# Fitting a minibinder to a helical patch on an ATP synthase delta-like subunit

How can a small protein bury greasy side chains when polar ones lie among them? This largely helical site on an ATP synthase subunit delta-like protein mixes leucines, methionines and a tyrosine with glutamines and acidic groups, which are costly to strip of water without offering a partner.

Target: MSEMSQVAQPYAKAAFEFACSRNALSLWQNLLQSASQISNDTQMRMLLSHPLTAQYGSQLLQELCQPKGNPYTNNFLQLLARNQRLNALPEIYQQFIQLQQTQAKQETVEIITARSLTTQQEHQLNHALAKRLNRQVTLHIQVDPKLLAGLIIHIGDWMLDRSIRG

Starting binder, 79 residues: DDIEFLRSIFDVFRKLNRAAKTSEARKFIRRFFKKFFSELEIEVLRRARKYGNADSSKAKQLLKLLKDAMKEIDAFEEE

Predicted complex (target, then binder):
């Protein structure tokens, strides 16, 4: 793992959480994609990081990526410039996309059980389902006393019934 | 090397100017880099006066490159 990847992580997470909270994922993705493409040029990276030119880097990226500007994305670029992190933009974009893909891999699983599950049992079930589904899983658990044993698992339109009713 | 750095920055200007799709973007790029090169010209002159090398061959090369860069920017039309 590169040092740049560690530097980028808090910025990518902050941008992603903010974009989610404002229902603005598309806006932020487009900004970060454009800024990443520009920042990947070797000569442009020299301009963005050199002491004589770094003060102009935020303004240049704002105008090239979003001519009309959004105050929140402009503030984000200004923050990166003040912290001398504009060269982290390619890695910030990559981690933003990974977070977006991970969110899209979330699944809600409904479970109907004979008895309430212990916290340990819920954790083990969550882990097993997440591994099999290759995504994060949110469990919604109902107890149905008419079941003698076992559980019923619903994932979308798919169902697995390993219960005994009596 | 200052001379290579300036040539690299001018190449960035050329890339951005060719990639710009609107006249507003081209106007911004032209104004941005002209201001940037004029500020560098002032800094080169300041350093030459401070260190007593105003007749330096290197300082003269840098000033010529900066003036040529600003002339090329002025020669771009775009609307």
């Amino acid at each position: 793992m590169s040092e740049m990847s560690q530097v980028a992580q808090p910025y990518a997470k902050a941008a992603f959480e903010f974009a989610c909270s404002r229902n603005a994922l598309s806006l932020w993705q487009n900004l970060l994609q454009s800024a990443s493409q520009i920042s990947n040029d070797t000569q442009m990276r020299m301009l963005l990081s050199h002491p004589l030119t770094a003060q102009y880097g935020s303004q240049l990226l704002q105008e090239l990526c979003q001519p009309k500007g959004n105050p929140y994305t402009n503030n984000f670029l200004q923050l990166l410039a003040r912290n001398q992190r504009l060269n982290a933009l390619p890695e910030i974009y990559q981690q933003f996309i990974q977070l977006q893909q991970t969110q899209a891999k979330q699944e809600t699983v409904e479970i109907i059980t004979a008895r309430s599950l212990t916290t340990q049992q819920e954790h083990q079930l969550n882990h097993a389902l997440a591994k099999r589904l290759n995504r994060q899983v949110t469990l919604h658990i109902q107890v149905d006393p008419k079941l003698l044993a076992g559980l019923i698992i619903h994932i979308g339109d798919w169902m697995l019934d390993r219960s005994i009713r009596g | 090397d200052d001379i290579e750095f300036l040539r690299s920055i001018f190449d960035v200007f050329r890339k951005l100017n060719r990639a710009a799709k609107t006249s507003e973007a081209r106007k911004f790029i032209r104004r941005f880099f002209k201001k940037f090169f004029s500020e560098l010209e002032i800094e080169v002159l300041r350093r030459a006066r401070k260190y007593g090398n105003a007749d330096s061959s290197k300082a003269k090369q840098l000033l010529k490159l900066l003036k040529d860069a600003m002339k090329e920017i002025d020669a771009f039309e775009e609307e």

All structures and mutational effects here are inferred from computed predictions, not measured. Every mutation is in the binder, and each variant is compared with the best design so far. That is initially the starting binder, which has no reliable predicted placement on the target.

## Lys15Arg

Might this variant be expected to bind more poorly?

Result: No; predicted binding is similar, and the starting design stays. This first-helix swap keeps the positive charge, and the binder still finds no convincing position.

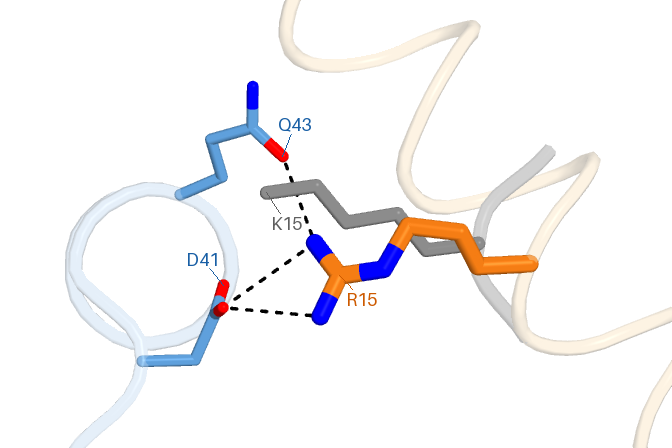
Lys15Arg with target Asp41 and Gln43, the old side chain gray, the new one orange and target residues blue. Only one of the repeated predictions is pictured each time, with dashes for its possible hydrogen bonds; the text follows the consensus of the predictions, so the two can differ.

## Asp11His + Val12Ser + Phe28Tyr

Do these mutations disrupt association?

Result: Yes, in the prediction. Hydroxyl groups enter both the first and second helices and an acid is lost, but neither design docks reliably, so contacts cannot explain the decline.

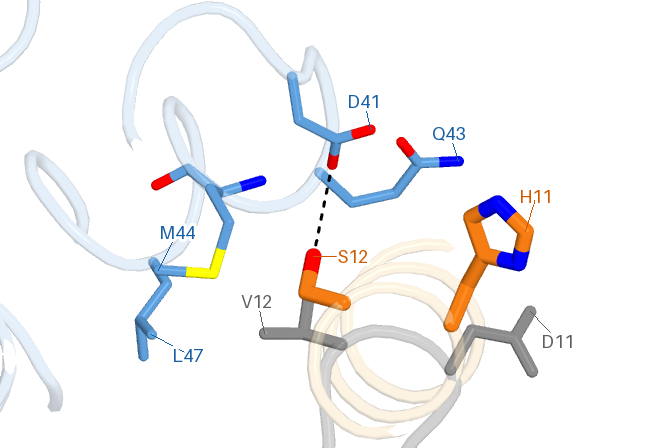
Val12Ser and Asp11His with target Asp41, Gln43, Met44 and Leu47.

## Ser8Val + Glu39Ala

Imagine both polar side chains made nonpolar. How would affinity compare?

Result: Predicted affinity is roughly unchanged. Placement remains uncertain, and the pair is not kept.

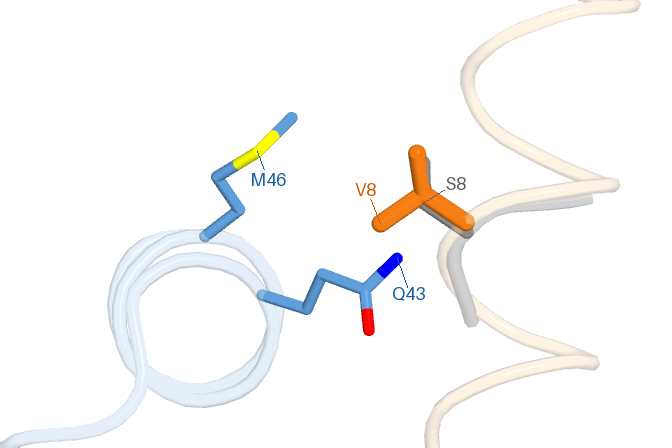
Ser8Val with target Gln43 and Met46.

## Ser8Leu + Lys15Thr + Leu40Tyr

Is this variant worth pursuing?

Result: No, it is predicted to bind worse. It adds bulk at 8 and 40 and removes the charge at 15, with no trustworthy complex to show which matters.

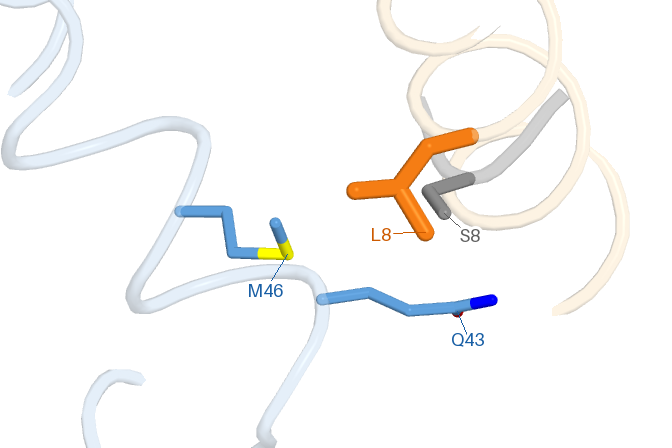
Ser8Leu with target Gln43 and Met46.

## Phe33Tyr + Glu39Lys

Are these second-helix mutations likely to strengthen binding?

Result: No, predicted binding weakens. Either the added hydroxyl or the reversed charge could be responsible; the docking is too uncertain to tell.

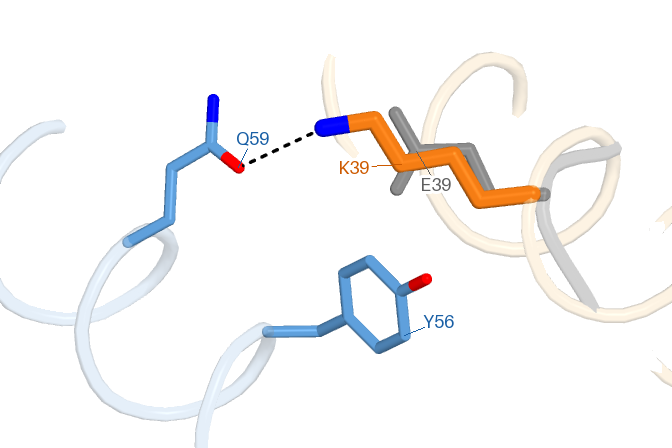
Glu39Lys with target Tyr56 and Gln59, the old binder laid onto the new pose.

## Lys15Glu + Phe28Ala + Ile29Val

Might this variant bind more poorly?

Result: Yes, poorer binding is expected. A charge flips and two hydrophobic side chains shrink, again without a dependable interface to inspect.

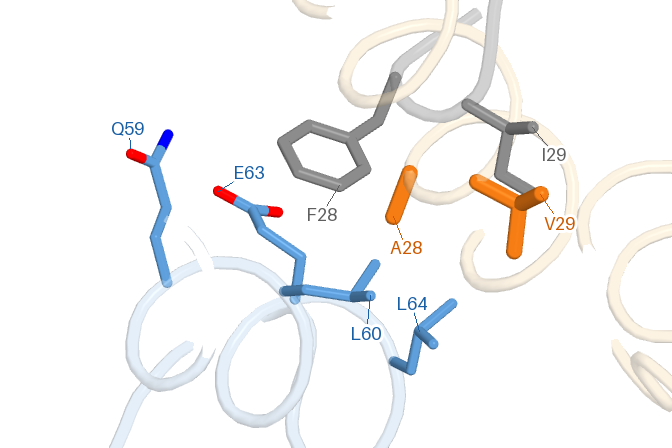
Phe28Ala and Ile29Val with target Gln59, Leu60, Glu63 and Leu64.

## Phe5His + Phe28Leu

Does replacing these phenylalanines disrupt association?

Result: Yes, modelled association suffers. Losing hydrophobic surface may hurt, but no reliable contacts test that idea. The starting design remains the reference.

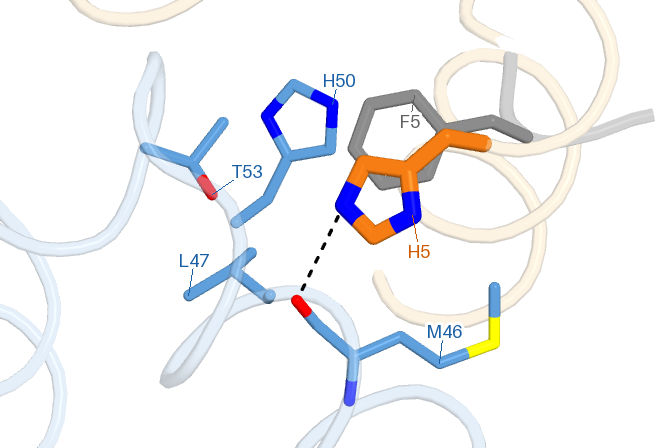
Phe5His with target Met46, Leu47, His50 and Thr53.

## Lys15Arg + Ala25Leu + Phe36Ala

Imagine these three mutations together. How would affinity compare?

Result: Predicted affinity is higher, and this becomes the best design so far. A defined interface appears. Arg15 forms a salt bridge with target Asp41 and a hydrogen bond to target Gln43, roles that suit its guanidinium group. In the second helix, Leu25 rests against target Glu63, while Ala36 makes no consistent contact.

Lys15Arg alone made little difference, so at least one of its companions is needed. Perhaps removing the ring at 36 lets the binder settle closer.

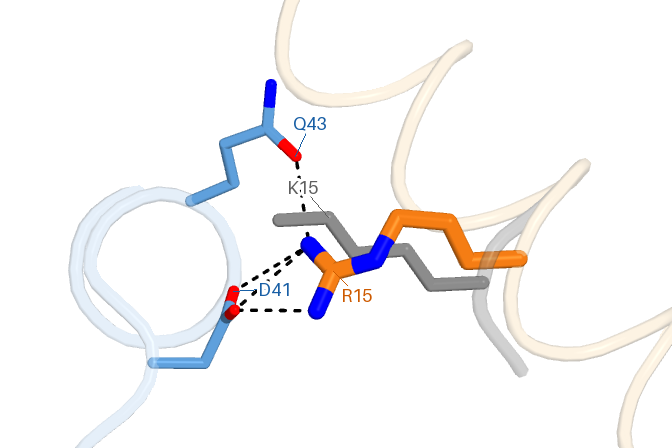
Lys15Arg with target Asp41 and Gln43.

## Leu25Asn + Phe28Tyr + Lys35Trp

Is this variant worth pursuing?

Result: No, predicted binding is far worse. Leu25 had leaned on target Glu63, Phe28 on target Gln59, Leu60 and Glu63, and Lys35 on target Tyr56. The binder now loses its defined placement. Added polarity or the bulky indole could disturb this face, but their effects cannot be separated.

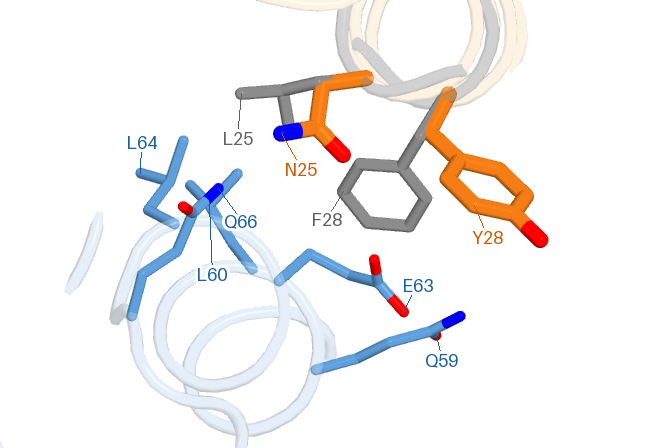
Phe28Tyr and Leu25Asn with target Gln59, Leu60, Glu63, Leu64 and Gln66, the variant laid onto the earlier design's pose.

## Arg15Tyr

Is this mutation likely to strengthen binding?

Result: No, it is predicted to weaken it. Neutral tyrosine cannot reproduce the salt bridge to target Asp41, and the docking becomes unreliable. This suggests that positive charge helps here, consistent with the declines in the variants carrying Thr15 or Glu15.

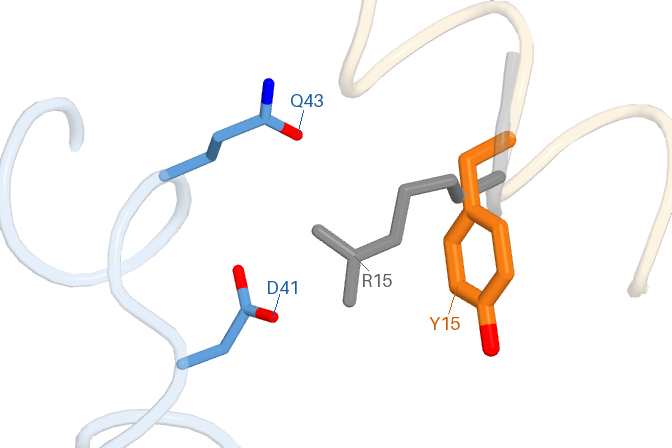
Arg15Tyr with target Asp41 and Gln43.

## Ile9Leu + Phe33Leu + Glu43Thr

Might this variant bind more poorly?

Result: Yes, much poorer binding is expected. Ile9 and Phe33 had converged on target Leu47 from separate helices, while binder Glu43 only grazed target Leu52. No convincing placement survives, possibly because both side chains around that leucine change shape at once.

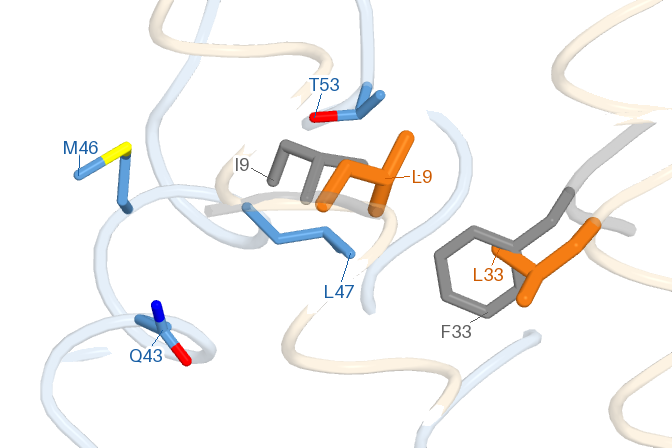
Ile9Leu and Phe33Leu with target Gln43, Met46, Leu47 and Thr53.

## Ser8Val + Ile9Val

Do these mutations disrupt association?

Result: No, predicted association improves, and both are carried forward. Ser8 touched target Met46; Val8 also reaches target Gln43, and its methyl groups plausibly suit the methionine better. Val9 keeps the contact with target Leu47.

Elsewhere, Phe5 gains target Thr53 and Phe33 gains target Leu60, while Leu25, Phe28 and Lys35 lose target Glu63, Gln59 and Tyr56, respectively. Val8 brought no gain in its earlier pairing, so it cannot take sole credit.

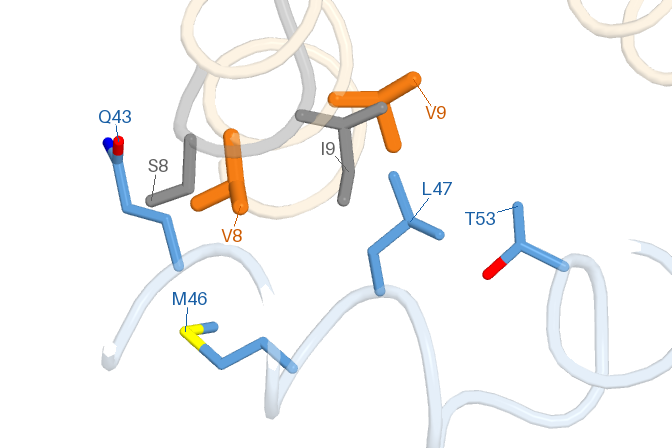
Ser8Val and Ile9Val with target Gln43, Met46, Leu47 and Thr53.

## Val12Ala + Glu39Asp

Imagine both side chains shortened. How would affinity compare?

Result: Predicted affinity is lower. Val12 sat against target Gln43 and Leu47, whereas Ala12 merely brushes them and Met44. Asp39 keeps the hydrogen bond to target Tyr56 but loses the glutamate's packing against it. Phe33 also loses target Leu60, although Phe28 regains target Gln59. Looser packing at either mutated position could explain the decline.

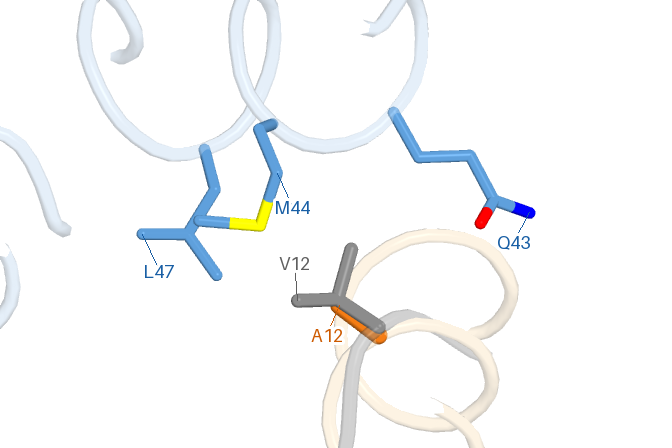
Val12Ala with target Gln43, Met44 and Leu47.

## Phe32Ile

Is this variant worth pursuing?

Result: Yes, it is predicted to bind better and becomes the best design so far. In the second helix, Ile32 meets the same target residues as the phenylalanine: Tyr56, Gln59 and Leu60. Around it, Leu16 now reaches target Leu60, Leu25 target Leu64 and Phe28 target Gln59, while Val9 leaves target Leu47. The smaller side chain may let neighboring leucines close on the target's hydrophobic surface.

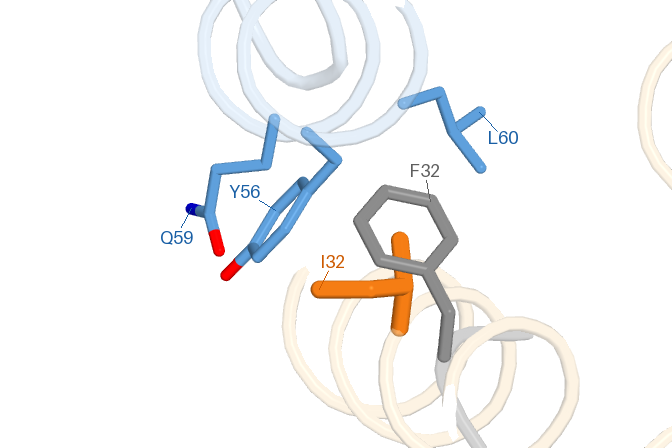
Phe32Ile with target Tyr56, Gln59 and Leu60.

## Phe5Pro

Is this mutation likely to strengthen binding?

Result: No, predicted binding falls sharply. Phe5 lay against the target's loop residues His50 and Thr53; with proline, the binder has no dependable position. Proline removes the aromatic ring and a backbone hydrogen-bond donor, so lost packing and a distorted first helix are both plausible causes.

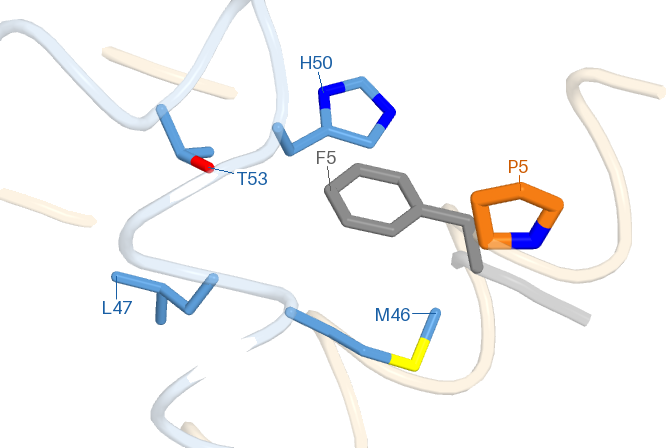
Phe5Pro with target Met46, Leu47, His50 and Thr53.

## Phe28Val + Glu43Asp + Lys58Glu

Might this variant bind more poorly?

Result: No; it is expected to bind better, and all three mutations are kept. Val28 retains target Glu63 but gives up Gln59 and Leu60. Binder Asp43 touches target Leu52 as the glutamate did, and position 58, in the third helix, has no lasting target contact before or after. These contacts do not explain the gain.

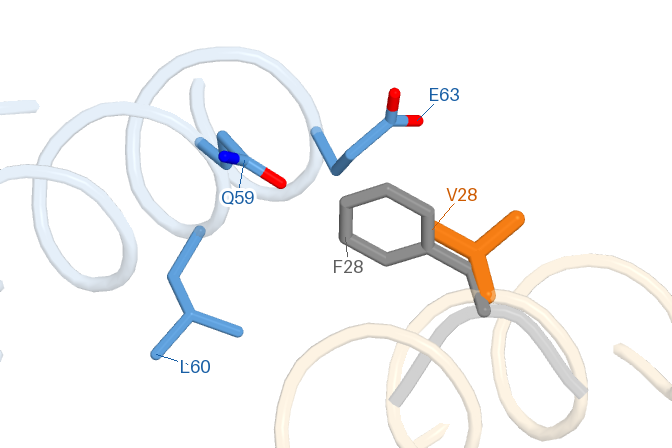
Phe28Val with target Gln59, Leu60 and Glu63.

## Phe33Leu + Ala36Ile

Do these mutations disrupt association?

Result: Yes, predicted association weakens. Phe33 spanned target Leu47 and Leu60, but Leu33 only skims Leu47. Ala36 by now touches target Tyr56; Ile36 adds target Leu47 and Thr53, while Leu40 loses that threonine. The extra bulk may displace a neighbor without making up for the missing ring.

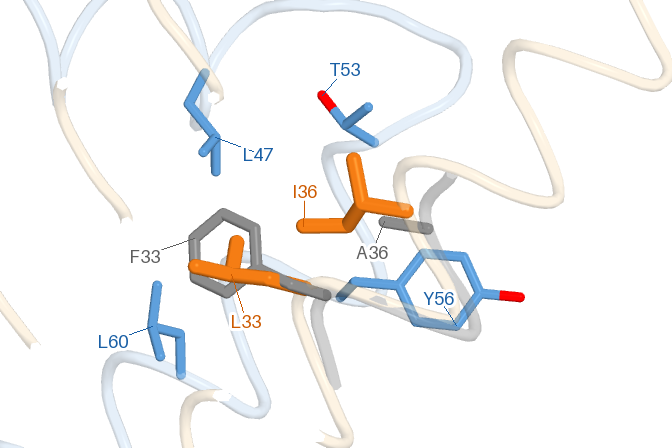
Ala36Ile and Phe33Leu with target Leu47, Thr53, Tyr56 and Leu60.

## What does this target want from a binder?

The best design overall combines Ser8Val + Ile9Val + Lys15Arg + Ala25Leu + Phe28Val + Phe32Ile + Phe36Ala + Glu43Asp + Lys58Glu. It is predicted to bind far better than the start, through a confidently modelled interface.

Final binder: DDIEFLRVVFDVFRRLNRAAKTSELRKVIRRIFKKAFSELEIDVLRRARKYGNADSSEAKQLLKLLKDAMKEIDAFEEE

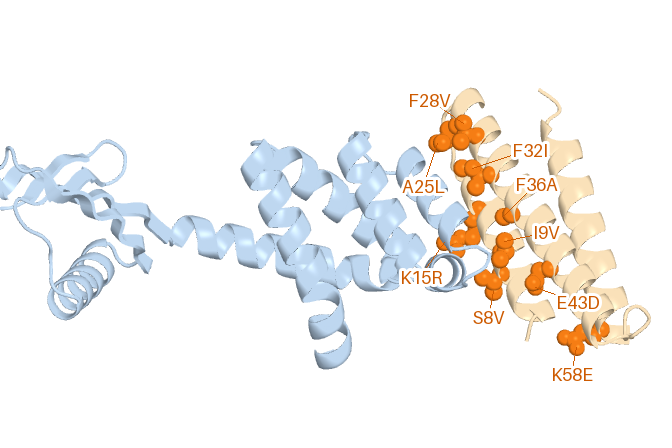
The final complex, with the target pale blue, the binder pale orange and side chains that differ from the start as orange spheres.

The predictions favor a hydrophobic face built from two helices. Aromatic Phe5 covers target Met46, Leu47, His50 and Thr53, and Phe33 bridges target Leu47 and Leu60. Compact Val8 and Val12 fill in around target Gln43 and its greasy neighbors. Ile32 is preferred to phenylalanine against target Tyr56, Gln59 and Leu60, with Leu16 and Leu25 reaching target Leu64 and Val28 meeting target Glu63.

Polar groups have specific partners: Arg15 pairs with target Asp41 and Gln43, and Glu39 hydrogen-bonds to target Tyr56, which Lys35 and the small Ala36 also touch. Leu40 and Asp43 complete the face at target Leu52.

The clearest things to avoid are proline at 5 and tyrosine in place of Arg15. More tentatively, since these mutations come only in combinations, the predictions discourage shrinking Val12, replacing Phe33, putting tyrosine at 28 or adding bulk at 36.